# Editing a minibinder against a streptococcal YcxB-like protein

Target, a YcxB-like C-terminal domain-containing protein from Streptococcus (possibly a single domain of it): MQDLESTFTFEEDHVTVTTKRGTLTLNYEDITDIYETKYDIFMMTGKNFGNPFVKKDLTEEEIQFIRSLKHKK

Starting minibinder, 74 residues: PRSYRWYKELYEKLEKEVKEGKITAKEALEIFSKFFAEDAPPAKVFKDEKGNLVIIKKQYDVVKDENELIALFN

This is the structural model for those sequences.
Amino acid sequence: MQDLESTFTFEEDHVTVTTKRGTLTLNYEDITDIYETKYDIFMMTGKNFGNPFVKKDLTEEEIQFIRSLKHKK
Amino acid sequence: PRSYRWYKELYEKLEKEVKEGKITAKEALEIFSKFFAEDAPPAKVFKDEKGNLVIIKKQYDVVKDENELIALFN
Repeated sequence: MQDLESTFTFEEDHVTVTTKRGTLTLNYEDITDIYETKYDIFMMTGKNFGNPFVKKDLTEEEIQFIRSLKHKK
Repeated sequence: PRSYRWYKELYEKLEKEVKEGKITAKEALEIFSKFFAEDAPPAKVFKDEKGNLVIIKKQYDVVKDENELIALFN
């Protein structure tokens, strides 16, 4: 079992990503896109980099919140 | 759950099929996304004391390798 666990905390103008190795700040203005499939919602932070969140783990309200991040630029 | 190498091979196949026009980038992402959703352990989702949405997820982060990227089909 890998010991990689990431905590995403969605604050007012940024997401804080915390692992055992440290903390990274992702400003909402730096989100390049929000992609969505039937199964996942992807928060893109680079041309080819994204953070997938599995939709079945989220309420519709939480999914809509993540969708809204696309427009906070 | 499926290995990193399995996902790399899937990605390369899907990328080729998109370049050849056999499938769209959206179709390729949907295929990739389905397997990831099957393999990912359930996330822990809650609000902290300040009301911030918190998502804790484990393993199979598809962006762990510097050369492996999700949603590359656009």

In the starting complex, the binder's second strand paired with the target's strand from E5 to F10, placing binder L53 and I55 against target F10 and its hydrophobic neighbours. The binder's second helix covered target T37, Y39, F42, P52 and V54, and its third helix reached target F49.

All structures and outcomes here came from computation, not from measurement. Each candidate was made from the best design so far, called the incumbent, and compared with it. Edits always refer to binder residues.

## The helices and the loop after the second helix

The first candidate carried K64E, reversing the charge of a third-helix lysine that had no persistent contact with the target. Checked in silico, it looked like a wash and was not kept. The glutamate only grazed target M1, so the position probably lay too far out for its charge to matter.

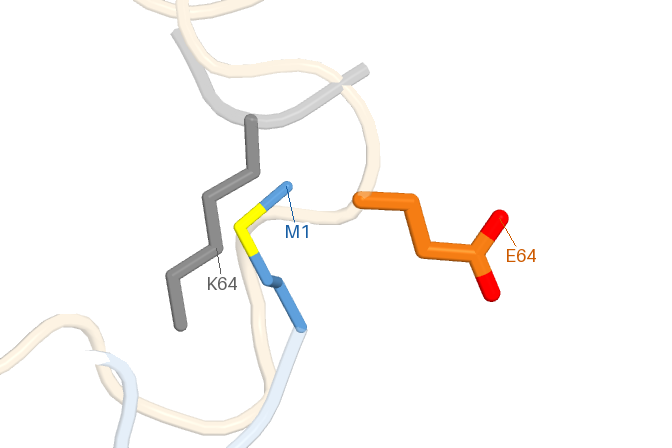
K64E near target M1, with the old binder laid onto the new pose, the old side chain in gray, the new one in orange and the target residue in blue. The close-ups each come from a single predicted structure, whose polar contacts are dashed; only those that persist from model to model count as bonds in the text.

F36N replaced a second-helix phenylalanine that rested on target P52 and V54. The model suggested that the edit did not affect recognition of the target, and the incumbent stayed. The asparagine merely brushed target D40, P52 and V54. Other contacts shifted: binder K26 gained target Y35 and binder L72 gained target F42, while binder L29 left target T37. The gains may have offset the loss of the ring.

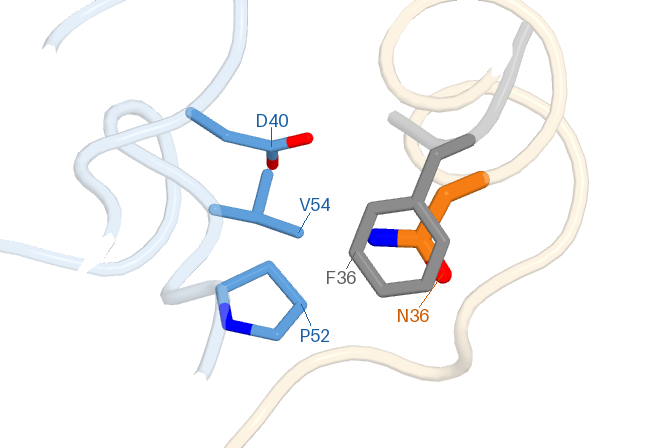
F36N with target D40, P52 and V54.

A40D put an acid in the following loop, where alanine had lightly touched target V54. Compared with the incumbent, it was predicted to reduce affinity and was dropped. The aspartate packed against V54 but also lay close to target D57. Repulsion between the carboxylates was the likely cost.

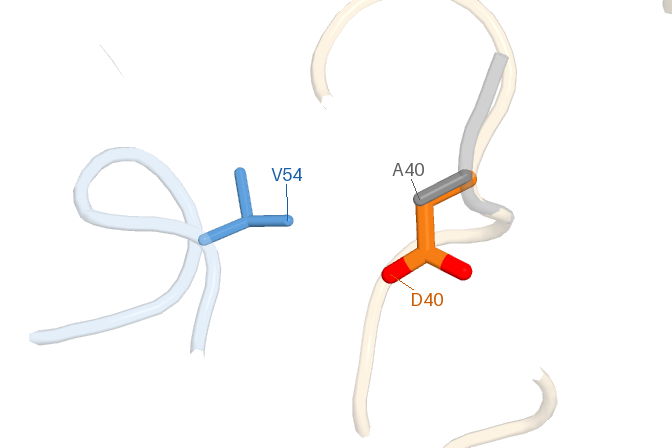
A40D beside target V54.

P41K changed the next loop residue, a proline that skimmed target D57. Applied to the incumbent, the edit was computed to be binding-neutral and was set aside. The lysine formed a salt bridge with target D3. Exposed ion pairs often yield little because water already solvates both partners well, which may have been the case here.

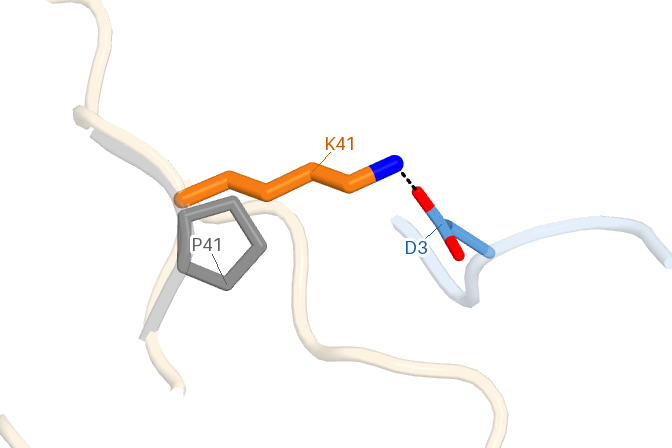
P41K with target D3.

A37P replaced a second-helix alanine that lay against target V54. With proline in place, predicted binding fell, so alanine was retained. Proline still met V54, but binder S33 lost its hydrogen bond to target D40, and binder L29 and E30 lost their packing against target T37 and Y39, respectively. Contacts gained elsewhere apparently did not compensate. Proline lacks the amide hydrogen used in helical hydrogen bonds and may have disturbed the seating of this helix.

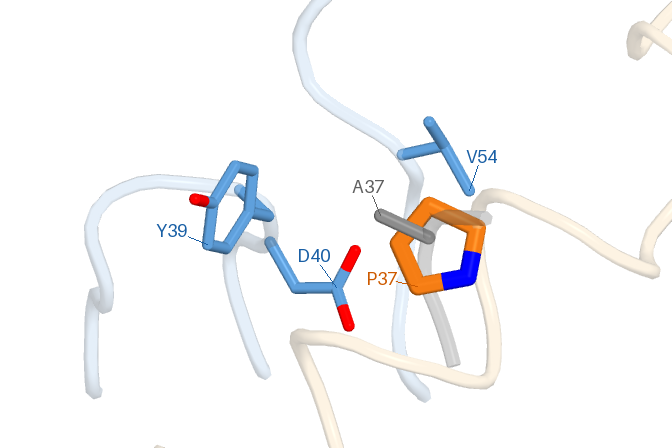
A37P among target Y39, D40 and V54.

## The paired strand and the helical faces

L53R altered a leucine in the second strand that shared backbone hydrogen bonding with target F10 and packed against target F10, E62 and F65. In this variant, the modelled association was about as strong as in the incumbent, which stood. Arginine kept the backbone pairing and the phenylalanine contacts while forming a salt bridge with target E61. Its long aliphatic stem probably stood in for leucine.

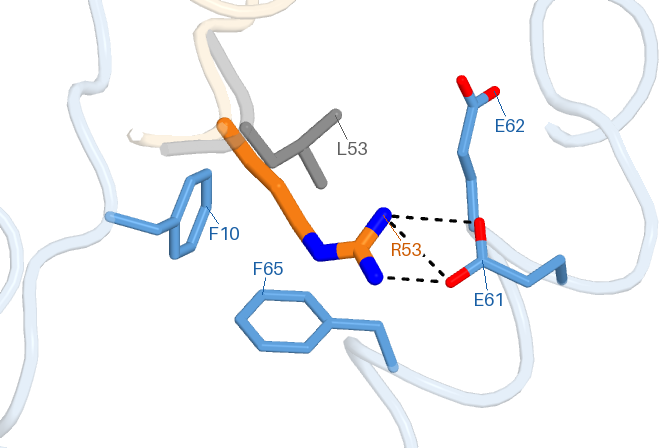
L53R with target F10, E61, E62 and F65.

K34M removed the charge from a second-helix residue lying against target Y39. In silico, the candidate looked no better or worse and was not adopted. Methionine packed against the same tyrosine, suggesting that either long side chain could supply the surface the ring needed.

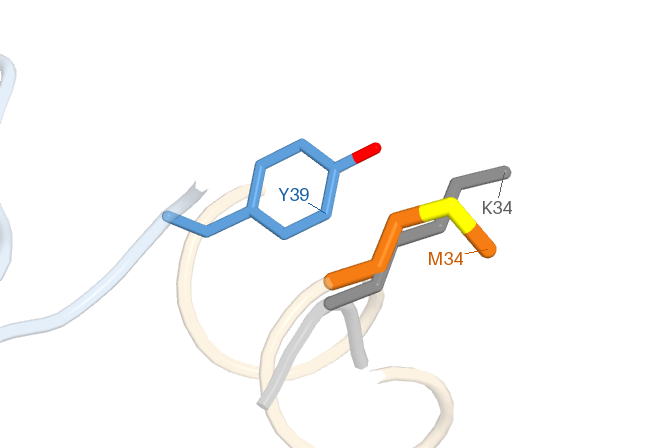
K34M beside target Y39.

I70H exchanged a third-helix isoleucine that made glancing contact with target M44 and N48. The model suggested unchanged recognition, and isoleucine stayed. Histidine settled against N48, perhaps trading one marginal interaction for another.

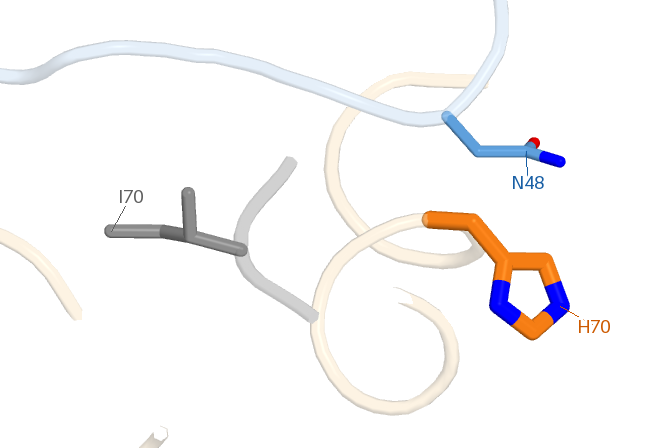
I70H near target N48, with the old binder laid onto the new pose.

The next candidate combined K64P and E66Q in the third helix. Binder K64 had no lasting target contact, and binder E66 only grazed target F49. Compared with the incumbent, the pair was predicted to enhance affinity, and this candidate became the new incumbent.

Binder P64 made no steady contact either, but Q66 packed against target F42. Binder N67 now met target F49 and hydrogen-bonded to the backbone of target G50, while the backbone of binder A37 bonded to target K56. Removing a negative charge may have eased the approach to a surface that included target D40, and proline may have shaped the start of the helix. Neither edit was tested alone, so neither could take the credit.

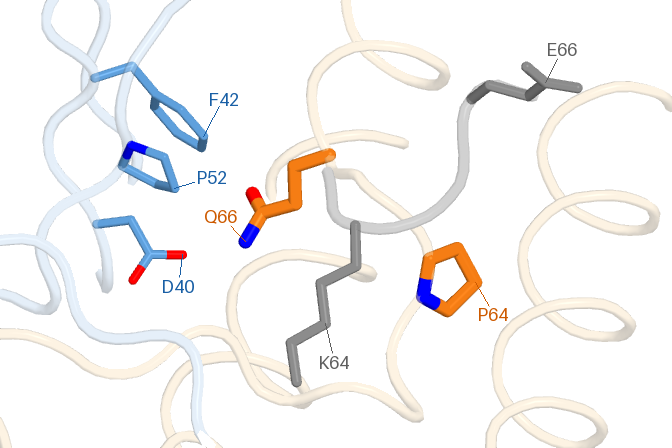
E66Q and K64P with target D40, F42 and P52, the old binder laid onto the new pose.

## The strands and the loop region leading into them

N52I replaced a second-strand asparagine that touched target T9, F10 and E11. Applied to the incumbent, it was predicted to be binding-neutral and was not carried forward. Isoleucine retained F10 and E11 but lost T9. This partly polar edge seemed to offer no reward for a more hydrophobic side chain.

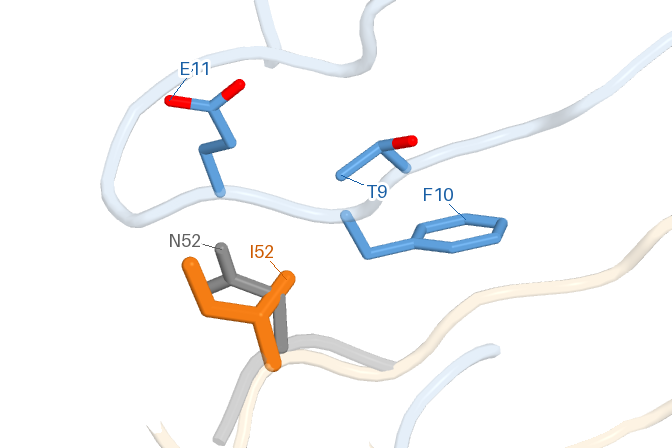
N52I alongside target T9, F10 and E11.

P42S changed a loop proline in slight contact with target D57. With serine in place, computed binding stayed level, and the incumbent remained. Serine touched D57 just as lightly, suggesting that the interface depended little on a rigid ring here.

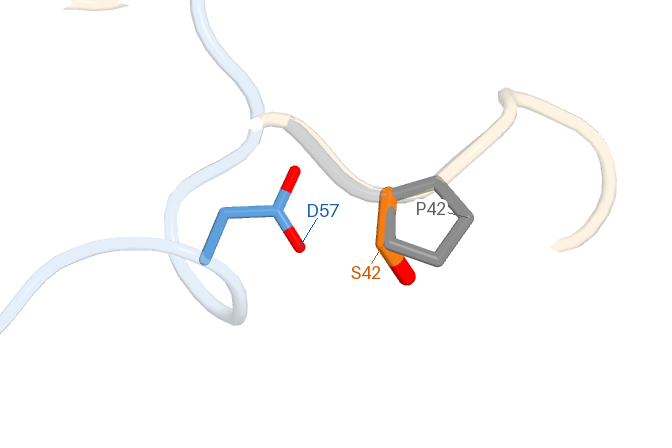
P42S near target D57.

A37L and V45Q were introduced together. Binder A37 had hydrogen-bonded through its backbone to target K56, and binder V45, in the first strand, had packed against target L58. In this variant, the predicted association was weaker than in the incumbent, and both edits were discarded.

The leucine contacted target Y39, V54 and K56, and the glutamine reached target L58 and E62. However, binder S33 lost its hydrogen bond and packing with target T37, and binder F36 left target V54. As with A37P, replacing the alanine coincided with a broken S33 hydrogen bond, hinting that the helix sat best with alanine there. Placing polar glutamine against L58 could also have been responsible.

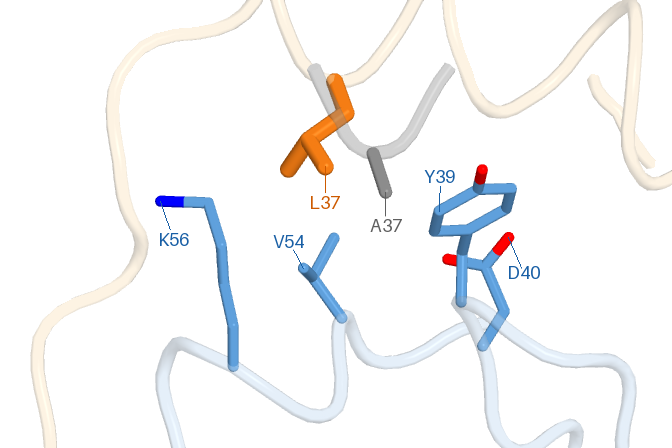
A37L among target Y39, D40, V54 and K56.

## The third helix and its surroundings

N67L replaced the asparagine that lay against target F49 and hydrogen-bonded to the backbone of target G50. Checked in silico, it looked like an upgrade and joined K64P and E66Q in the incumbent. Leucine gave up the hydrogen bond but packed against target M44, N48, F49 and G50. Nearby, binder V63 met target P52, and binder Q66 and E68 hydrogen-bonded to target D40 and N48, respectively. A nonpolar side chain probably suited the surface around M44 and helped the helix settle, outweighing contacts lost elsewhere.

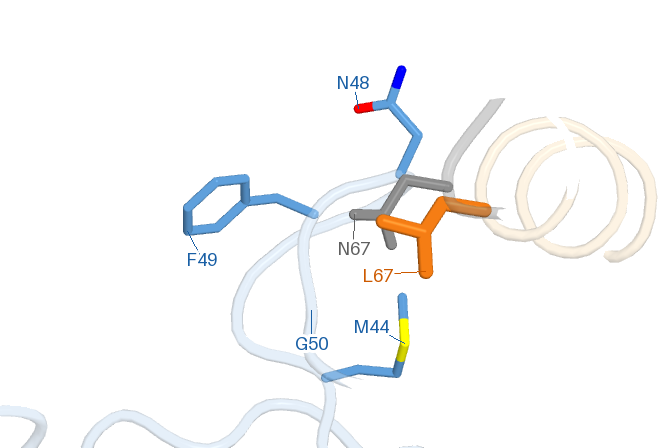
N67L with target M44, N48, F49 and G50.

D65F put an aromatic ring in place of an aspartate with no sustained target contact. The model suggested that the edit enhanced recognition, and it was carried forward. The phenylalanine had no steady contact either. Elsewhere, binder A37 gained packing against target Y39, and binder S33 lost its hydrogen bond to target T37. These contacts did not explain the result, although an effect on the binder's own fold was possible.

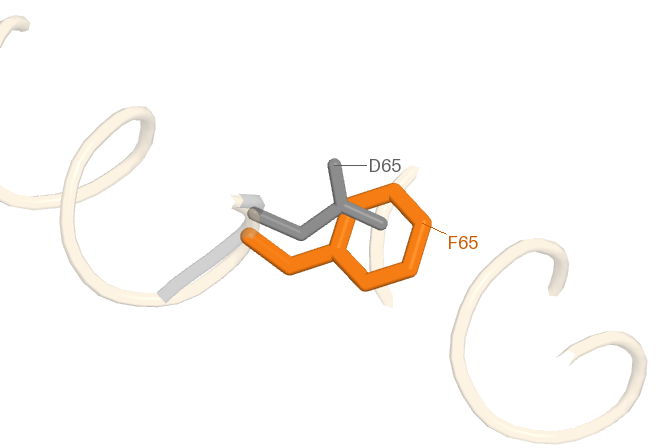
D65F, with no target residue close enough to be drawn.

E38M and I70L came as a pair. Binder E38, in the second helix, only brushed target K56, whereas binder I70 by now packed against target Y35, F42 and M44. Compared with the incumbent, the pair was predicted to preserve affinity and was not kept. Methionine remained at the fringe of K56, and leucine had the same partners as isoleucine. The hydrophobic patch appeared to accept either isomer, though opposing effects of the edits could not be excluded.

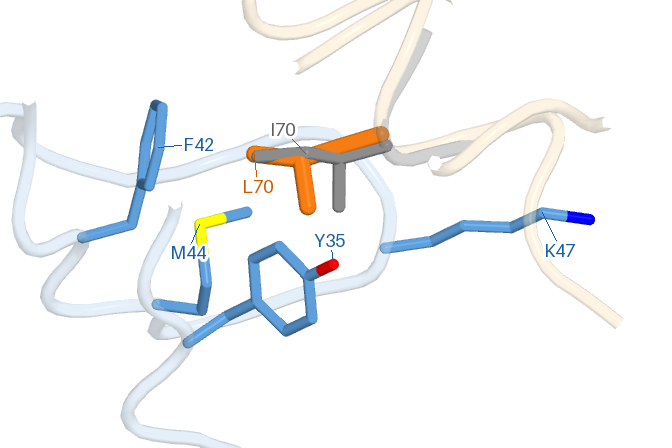
I70L with target Y35, F42, M44 and K47.

A71Q lengthened a third-helix residue that just reached target K47 and N48. Applied to the incumbent, it was binding-neutral in the model, and alanine stayed. Glutamine packed against N48 and hydrogen-bonded to it. The cost of desolvating and ordering a flexible side chain may have cancelled that gain.

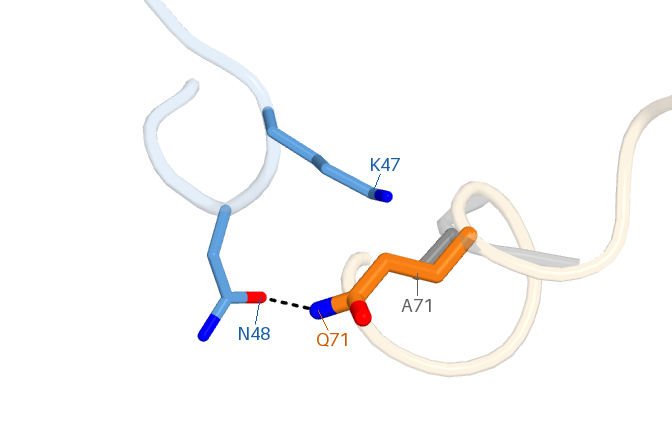
A71Q beside target K47 and N48.

## What the target wants from a binder

The best design carried K64P, D65F, E66Q and N67L, and was predicted to bind far better than the starting design, with a confidently modelled interface.

Final sequence: PRSYRWYKELYEKLEKEVKEGKITAKEALEIFSKFFAEDAPPAKVFKDEKGNLVIIKKQYDVVPFQLELIALFN

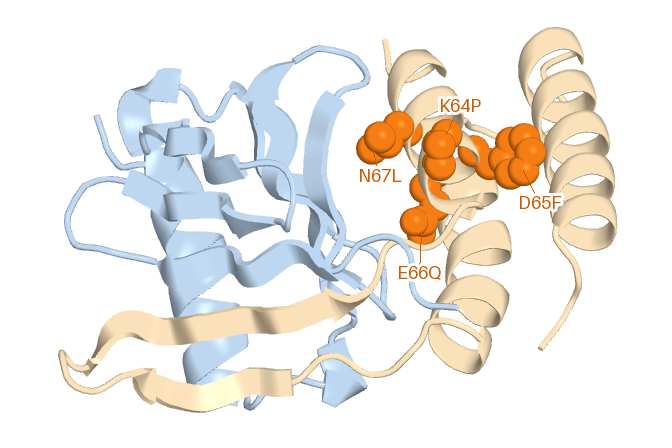
The whole final complex, with the target in pale blue, the binder in pale orange and the side chains that differ from the start as orange spheres.

The predictions favored a binder that kept its backbone pairing with the target's edge strand: binder L53, I55, K57 and Q59 bonded to target F10, F8, S6 and L4, respectively. Side chains at binder positions 53, 55 and 57 offered aliphatic surface to the target's phenylalanines, and at 53 arginine served about as well as leucine.

On the binder's second helix, the favored arrangement placed L29 against target T37 and F42, the small polar S33 within hydrogen-bonding reach of target D40, and alanine at 37. On the third helix, where all the retained edits lay, it placed a neutral amide at 66 beside target D40 and F42, leucine at 67 against target M44, and a branched hydrophobic residue at 70 over target Y35, F42 and M44. Binder F65 helped without steady contact, while the contribution of P64 was never separated from that of Q66.

The predictions argued against an acid at binder position 40 near target D57, proline at 37, and the combination of leucine at 37 with glutamine at 45. They gave no clear reward for extra salt bridges or hydrogen bonds at the rim of the interface.